# Tuning a minibinder against phosphoribosylpyrophosphate synthetase

The target is phosphoribosylpyrophosphate synthetase from Mucilaginibacter, possibly a single domain of it. Its site spans strands, loops and a helical stretch, mixing hydrophobic side chains with charged ones.

Target sequence: MTETFILPVDYLGTEHEFKARLERYGYTHRIAVLIDEHTFNFEPDEEGCYRAINTPEQPKAPNVVSINLLRAVAEKLAKLGA

Starting 72-residue binder: SREAEIRRLIRMGERIIAKARRKIAAGEASRRVQELRVAALISVAQLESGRPYGSLAAYRRIFERFSAEVDQ

Folding the sequences together gives this model.
């Protein structure tokens, strides 16, 4: 059973609320975050820093989700963990 | 033992989650309580994976703080 929640992220002076899902995979977990119709999977490394392990499958378009937003999401996830 | 301490921390985190859920269901949860539910879920997942990124003492200190905050 997966656990869903809302992830608030401050980005460029605006608080965004993304739908997210916690998924467990043996010795690790992933947090799937829905951003602009795209699901990005974040995984912790050995130091507890999260990294997006998916890229959007869409063609490279001007409105592809910003790397800086993905960093803000990863930073929020790290702050929530101990 | 380390494993016994991990299990105690997971139970502590689960109690925080349960309290937060009850407040959310009752319409009494502040935004902070909603955030505490999420933070505790993530921390429990880290402890269950066997790869907590911080020390067990750090998890205990954080959960003690979360427990106090959720009761406010």
């Amino acid at each position: 059973m997966t656990e869903t929640f809302i992830l608030p992220v401050d980005y460029l002076g605006t608080e965004h609320e993304f739908k997210a899902r916690l998924e467990r995979y043996g010795y690790t977990h992933r947090i799937a975050v829905l951003i602009d119709e795209h699901t990005f999977n974040f995984e912790p490394d050995e130091e507890g820093c999260y990294r997006a392990i998916n890229t959007p499958e869409q063609p490279k378009a001007p409105n592809v989700v910003s790397i800086n937003l993905l960093r803000a999401v990863a930073e929020k996830l790290a702050k929530l963990g101990a | 033992s380390r494993e016994a301490e991990i299990r105690r921390l997971i139970r502590m985190g689960e109690r925080i989650i349960a309290k937060a859920r009850r407040k959310i269901a009752a319409g009494e949860a502040s935004r902070r309580v909603q955030e505490l539910r999420v933070a505790a879920l993530i921390s429990v997942a880290q402890l269950e994976s066997g790869r907590p990124y911080g020390s067990l003492a750090a998890y205990r200190r954080i959960f003690e703080r979360f427990s106090a905050e959720v009761d406010q």

All structures and binding effects here are computed rather than measured, so they may be mistaken. Each trial swaps one or two binder residues in the running best and is compared with it.

## 1. L41Y

Q: Does L41Y strengthen or weaken the complex with the target?

A: It is predicted to weaken it greatly. L41, in the binder's second helix, rests against target E3. With tyrosine, the binder cannot be placed reliably, leaving no new contacts to inspect. The long, hydroxyl-tipped ring may fit poorly here. The starting design remains the running best.

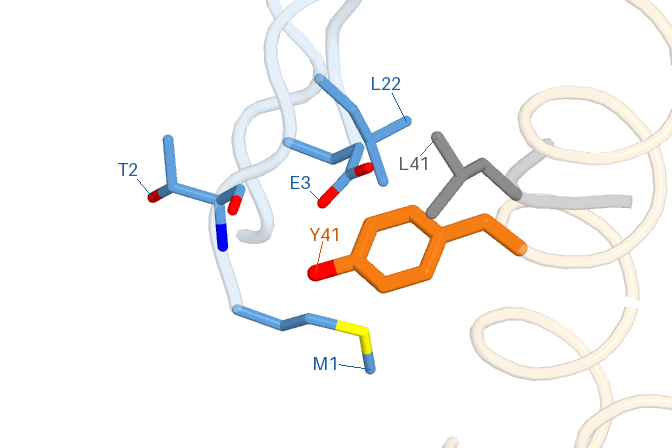
L41Y, with the old side chain in gray, the new one in orange, and target M1, T2, E3 and L22 in blue. The close-ups each come from a single predicted structure, whose polar contacts are dashed; some don't hold up in repeat predictions, and the text doesn't count them.

## 2. V38I and Q46I

Q: Could V38I with Q46I weaken the interaction?

A: Unlikely; the pair is expected to strengthen it. In helix 2, I38 keeps valine's contact with target F5 and also reaches L80, while position 46 trades a hydrogen bond to target Y50 for packing against H29. Binder E35 gains a salt bridge to target K76, and other packing shifts. Fuller hydrophobic contact may help, though neither swap can be credited alone. Both carry forward.

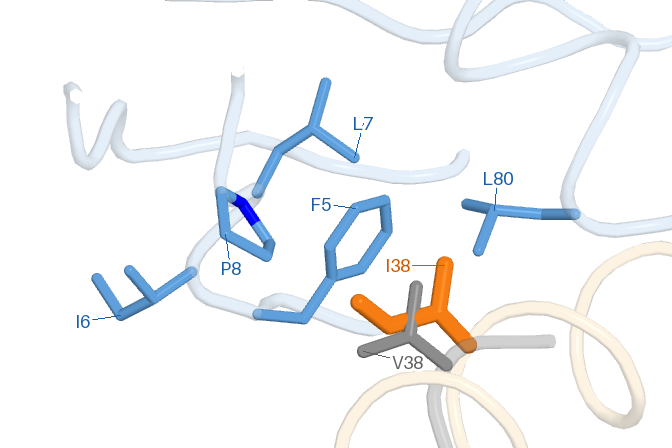
V38I with target F5, I6, L7, P8 and L80.

## 3. E28Q

Q: Is there any binding benefit from E28Q?

A: No benefit and no harm are predicted. Neither glutamate nor glutamine at this loop position holds a contact with the target, so the charge probably matters little. E28 stays.

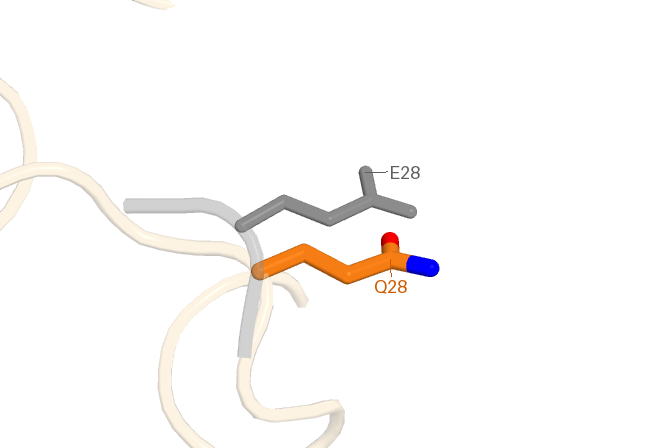
E28Q, with no target residue near enough to draw.

## 4. Q34N

Q: Any binding penalty from Q34N?

A: None; it's a predicted bonus. Q34 in helix 2 has no lasting partner, whereas asparagine hydrogen-bonds to the backbone of target I6. The shorter side chain seems to put its amide where the strand can use it. Binder R31 also gains a salt bridge to target D10, while nearing the like-charged K76. N34 joins the running best.

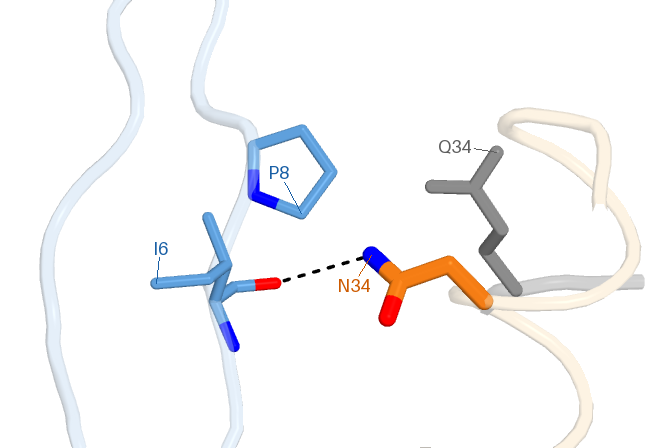
Q34N with target I6 and P8.

## 5. S30T

Q: Does S30T strengthen or weaken the complex?

A: Neither, as modelled. This loop residue makes no steady target contact in either form, so threonine's extra methyl presumably has nothing to press against. S30 stays.

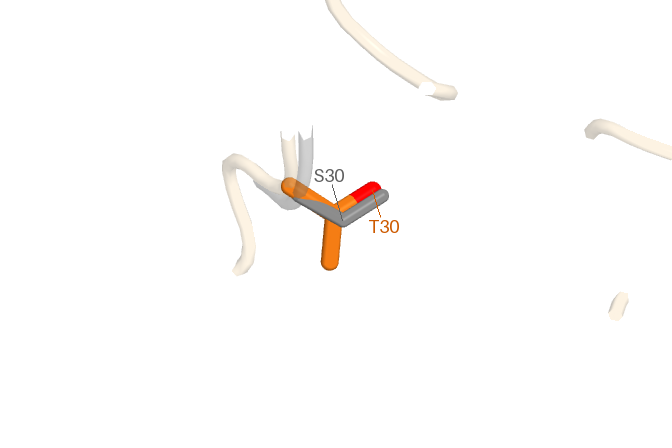
S30T, with no target residue close enough to show.

## 6. R31M and A39F

Q: Could R31M with A39F weaken the interaction?

A: Yes, the predicted weakening is severe. In helix 2, R31 forms salt bridges with target D10 and E15, and A39 lies against target L80. The variant has no trustworthy bound arrangement. Methionine cannot form those bridges, and phenylalanine may crowd L80, but the effects cannot be separated. Both swaps are dropped.

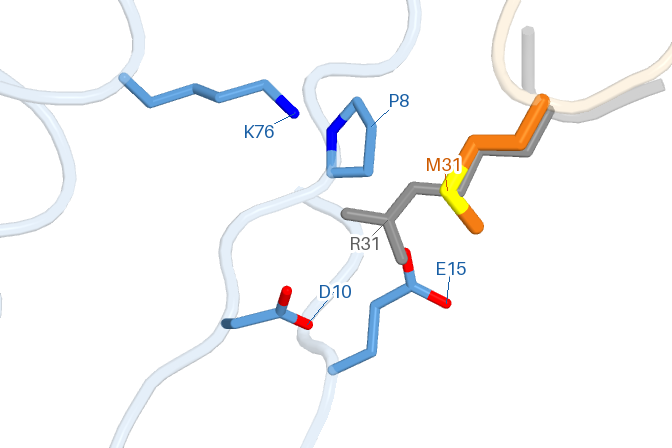
R31M with target P8, D10, E15 and K76.

## 7. A45M

Q: Any binding benefit from A45M?

A: None is predicted, and no harm either. A45 in helix 2 touches target L22 and H29; methionine keeps both and adds E23 and R24. Among other shifts, binder I38 loses a contact with target L7, so gains and losses may cancel. A45 stays.

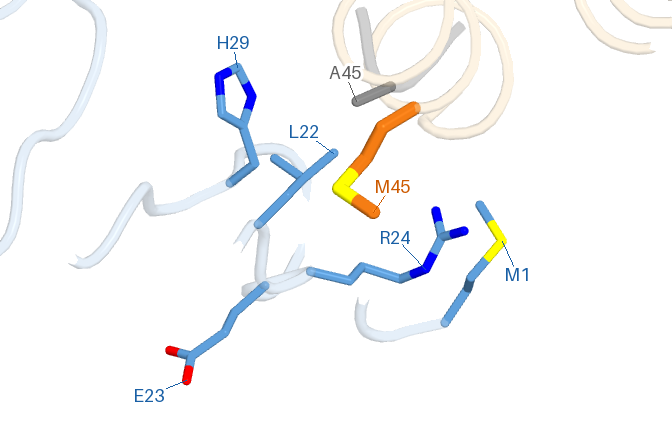
A45M with target L22, E23, R24 and H29.

## 8. E35G

Q: Any binding penalty from E35G?

A: Yes, a large computed penalty. E35 in helix 2 lies against target P8 and L80 and pairs its charge with K76. Glycine loses all of this, and binder R31 loses its bridge to target D10. Glycine's flexibility may also loosen the helix. E35 is retained.

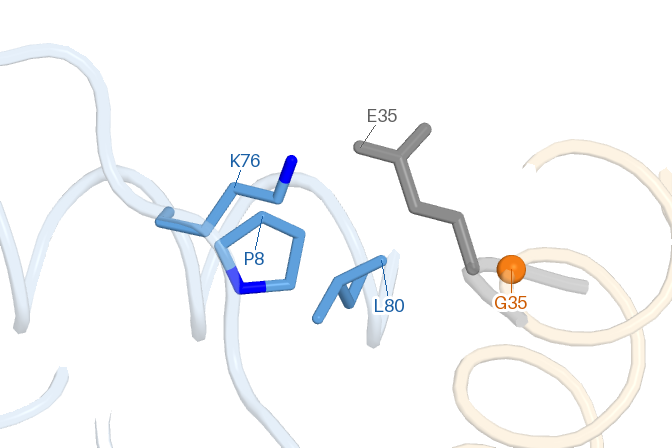
E35G with target P8, K76 and L80.

## 9. A39L and S49M

Q: Do A39L and S49M strengthen or weaken the complex?

A: They are predicted to weaken it sharply. Beforehand, these helix 2 residues touch target L80 and Y27, respectively. Afterward, the binder's placement is too uncertain to read contacts from. Added bulk beside L80 is a possible cause, but neither swap is tested alone. Neither is kept.

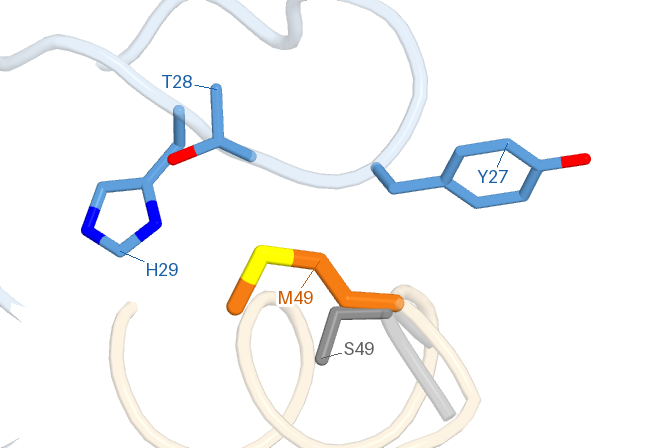
S49M, with the variant overlaid on the earlier design's pose, beside target Y27, T28 and H29.

## 10. N34D and I62L

Q: Could N34D with I62L weaken the interaction?

A: Yes, a much weaker interaction is expected. D34 only grazes target I6, losing asparagine's backbone hydrogen bond, and binder R31 exchanges its bridge to target D10 for one to E17. In helix 3, L62 settles against target A82, which isoleucine merely brushes. Aspartate lacks asparagine's hydrogen-bond donor, a plausible cause, though the pairing leaves it unproven. Both are dropped.

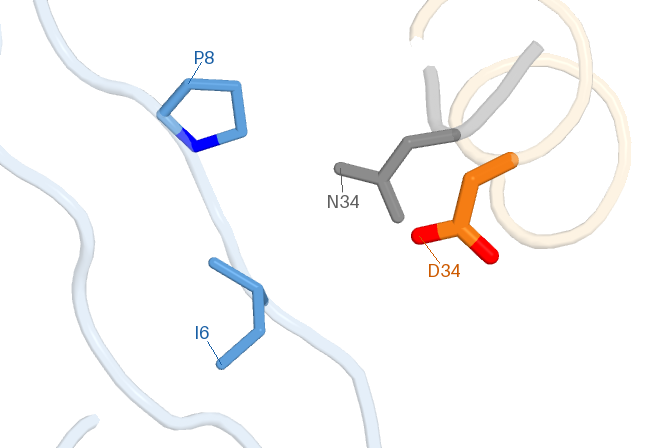
N34D with target I6 and P8.

## 11. R37K and A39L

Q: Any binding benefit from R37K with A39L?

A: None. The pair is a major predicted liability. K37 in helix 2 preserves arginine's salt bridge to target E3 and hydrogen bond to the T4 backbone, and L39 still meets target L80, so these contacts don't explain the drop. Nearby, binder R31 loses target D10, and binder E35 loses target P8. Enlarging A39 may shift the helix, but that remains a guess. Neither swap is kept.

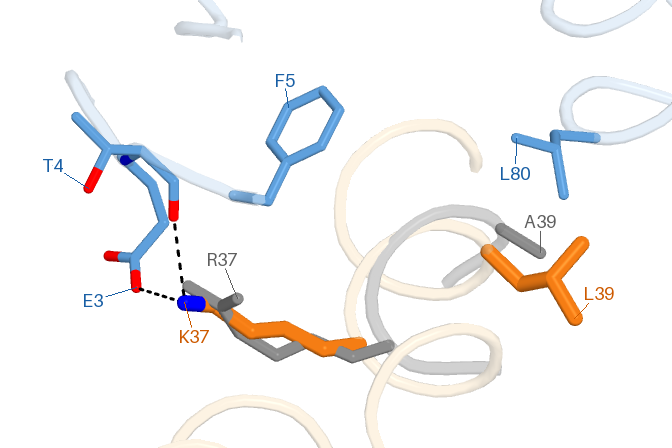
R37K and A39L with target E3, T4, F5 and L80.

## 12. I38V and F66L

Q: Any binding penalty from I38V with F66L?

A: Yes, a heavy one is predicted. I38 touches target F5, L7 and L80, while valine reaches only F5. Binder R31 again loses its bridge to target D10. Position 66, in helix 3, has no steady target contact either way. Thinner hydrophobic packing is a likely cause, although F66L could disturb the binder's own fold. Both are dropped.

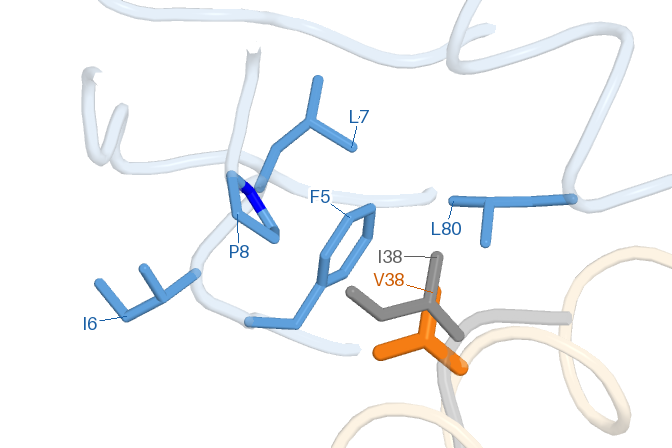
I38V with target F5, I6, L7, P8 and L80.

## 13. S49R

Q: Does S49R strengthen or weaken the complex?

A: It is predicted to do neither. Serine touches target Y27; arginine keeps that contact, hydrogen-bonds to the Y27 backbone and reaches T28. Binder Y53 loses contact with target E47, which, along with the cost of ordering a long side chain, may offset the gain. S49 stays.

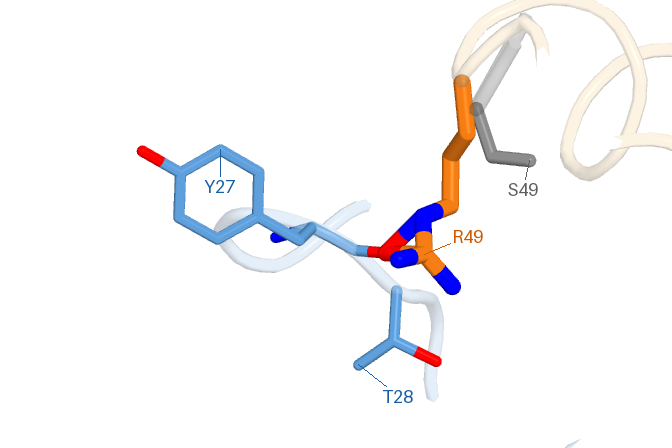
S49R with target Y27 and T28.

## 14. R37V and L41F

Q: Could R37V with L41F weaken the interaction?

A: Yes, it is expected to weaken it substantially. Valine loses arginine's salt bridge to target E3 and hydrogen bond to the T4 backbone. Binder R21, in helix 1, also loses its bridge to E3. F41 keeps leucine's contact with target E3 and adds F5. The lost polar contacts probably matter, though the ring may contribute too. Neither swap carries forward.

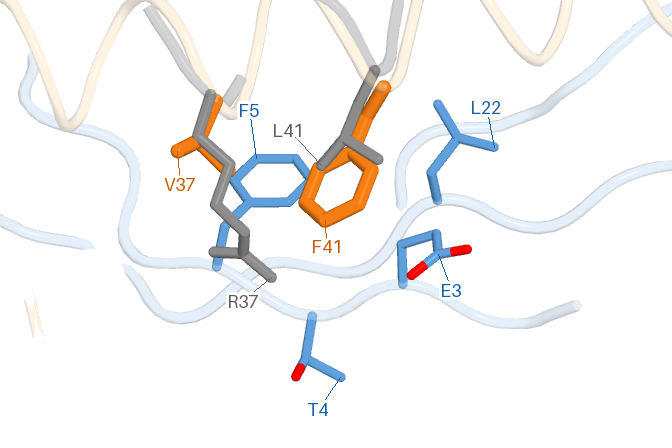
R37V and L41F with target E3, T4, F5 and L22.

## 15. G54K

Q: Any binding benefit from G54K?

A: Yes, a predicted benefit. The loop glycine has no regular partner on the target. Lysine hydrogen-bonds to the backbone of target G81 and lies against A82. Its reach and positive charge plausibly suit the exposed carbonyls at the end of the target's helix. K54 joins the running best.

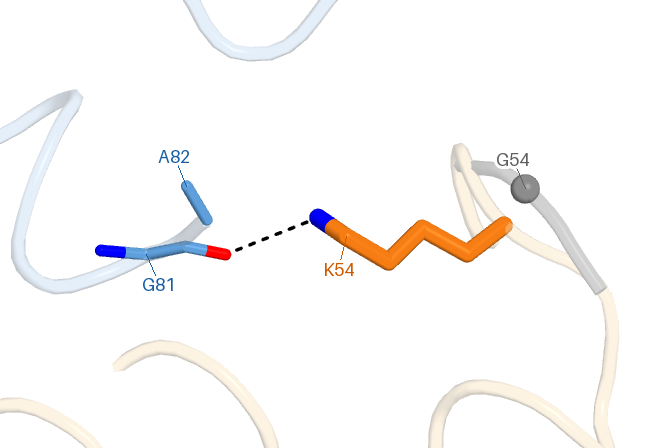
G54K with target G81 and A82.

## 16. S49R

Q: Any binding penalty from S49R, now alongside K54?

A: None is predicted, and no bonus either. Where serine touches target Y27, arginine also reaches R24 and T28. Repulsion from the positive R24 may cancel the extra packing. S49 stays.

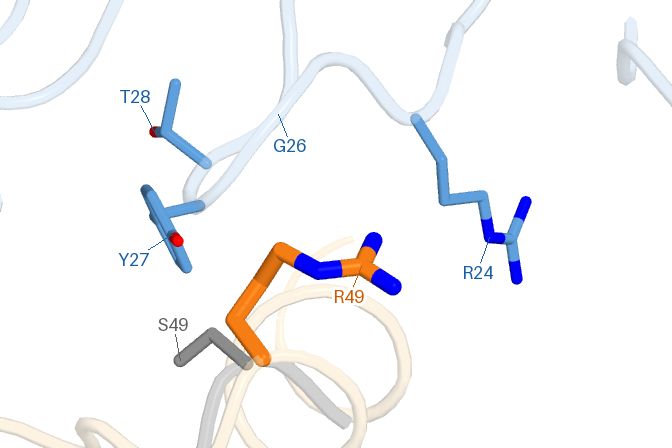
S49R with target R24, G26, Y27 and T28.

## What this target wants

The overall best carries Q34N, V38I, Q46I and G54K, and is predicted to bind far better than the start.

Final sequence: SREAEIRRLIRMGERIIAKARRKIAAGEASRRVNELRIAALISVAILESGRPYKSLAAYRRIFERFSAEVDQ

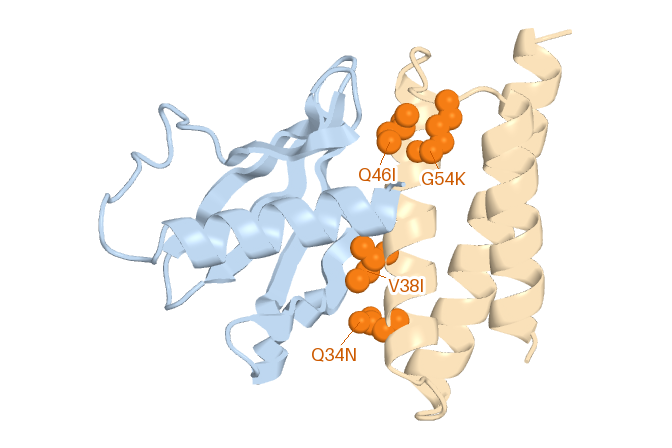
The final complex, with the target pale blue, the binder pale orange, and side chains that differ from the start as orange spheres.

The predictions favor an interface carried by binder helix 2, with an aliphatic middle: I38 against target F5, L7 and L80, supported by L41, I42 and I46. Around it, they favor complementary charges: binder R21 and R37 for target E3, R31 for target D10 and E15, E35 for target K76, and E48 for target R24. They also reward hydrogen bonds to the target's backbone, from a short amide at binder position 34 and a lysine at 54.

They argue against tyrosine at binder position 41 and glycine at 35. Bulk at 39, aspartate at 34, valine at 38 and loss of arginine at 31 or 37 also look risky, though that evidence comes from paired swaps. Longer side chains at 45 and 49 add contacts without a predicted gain, so touching more of the target is not enough by itself.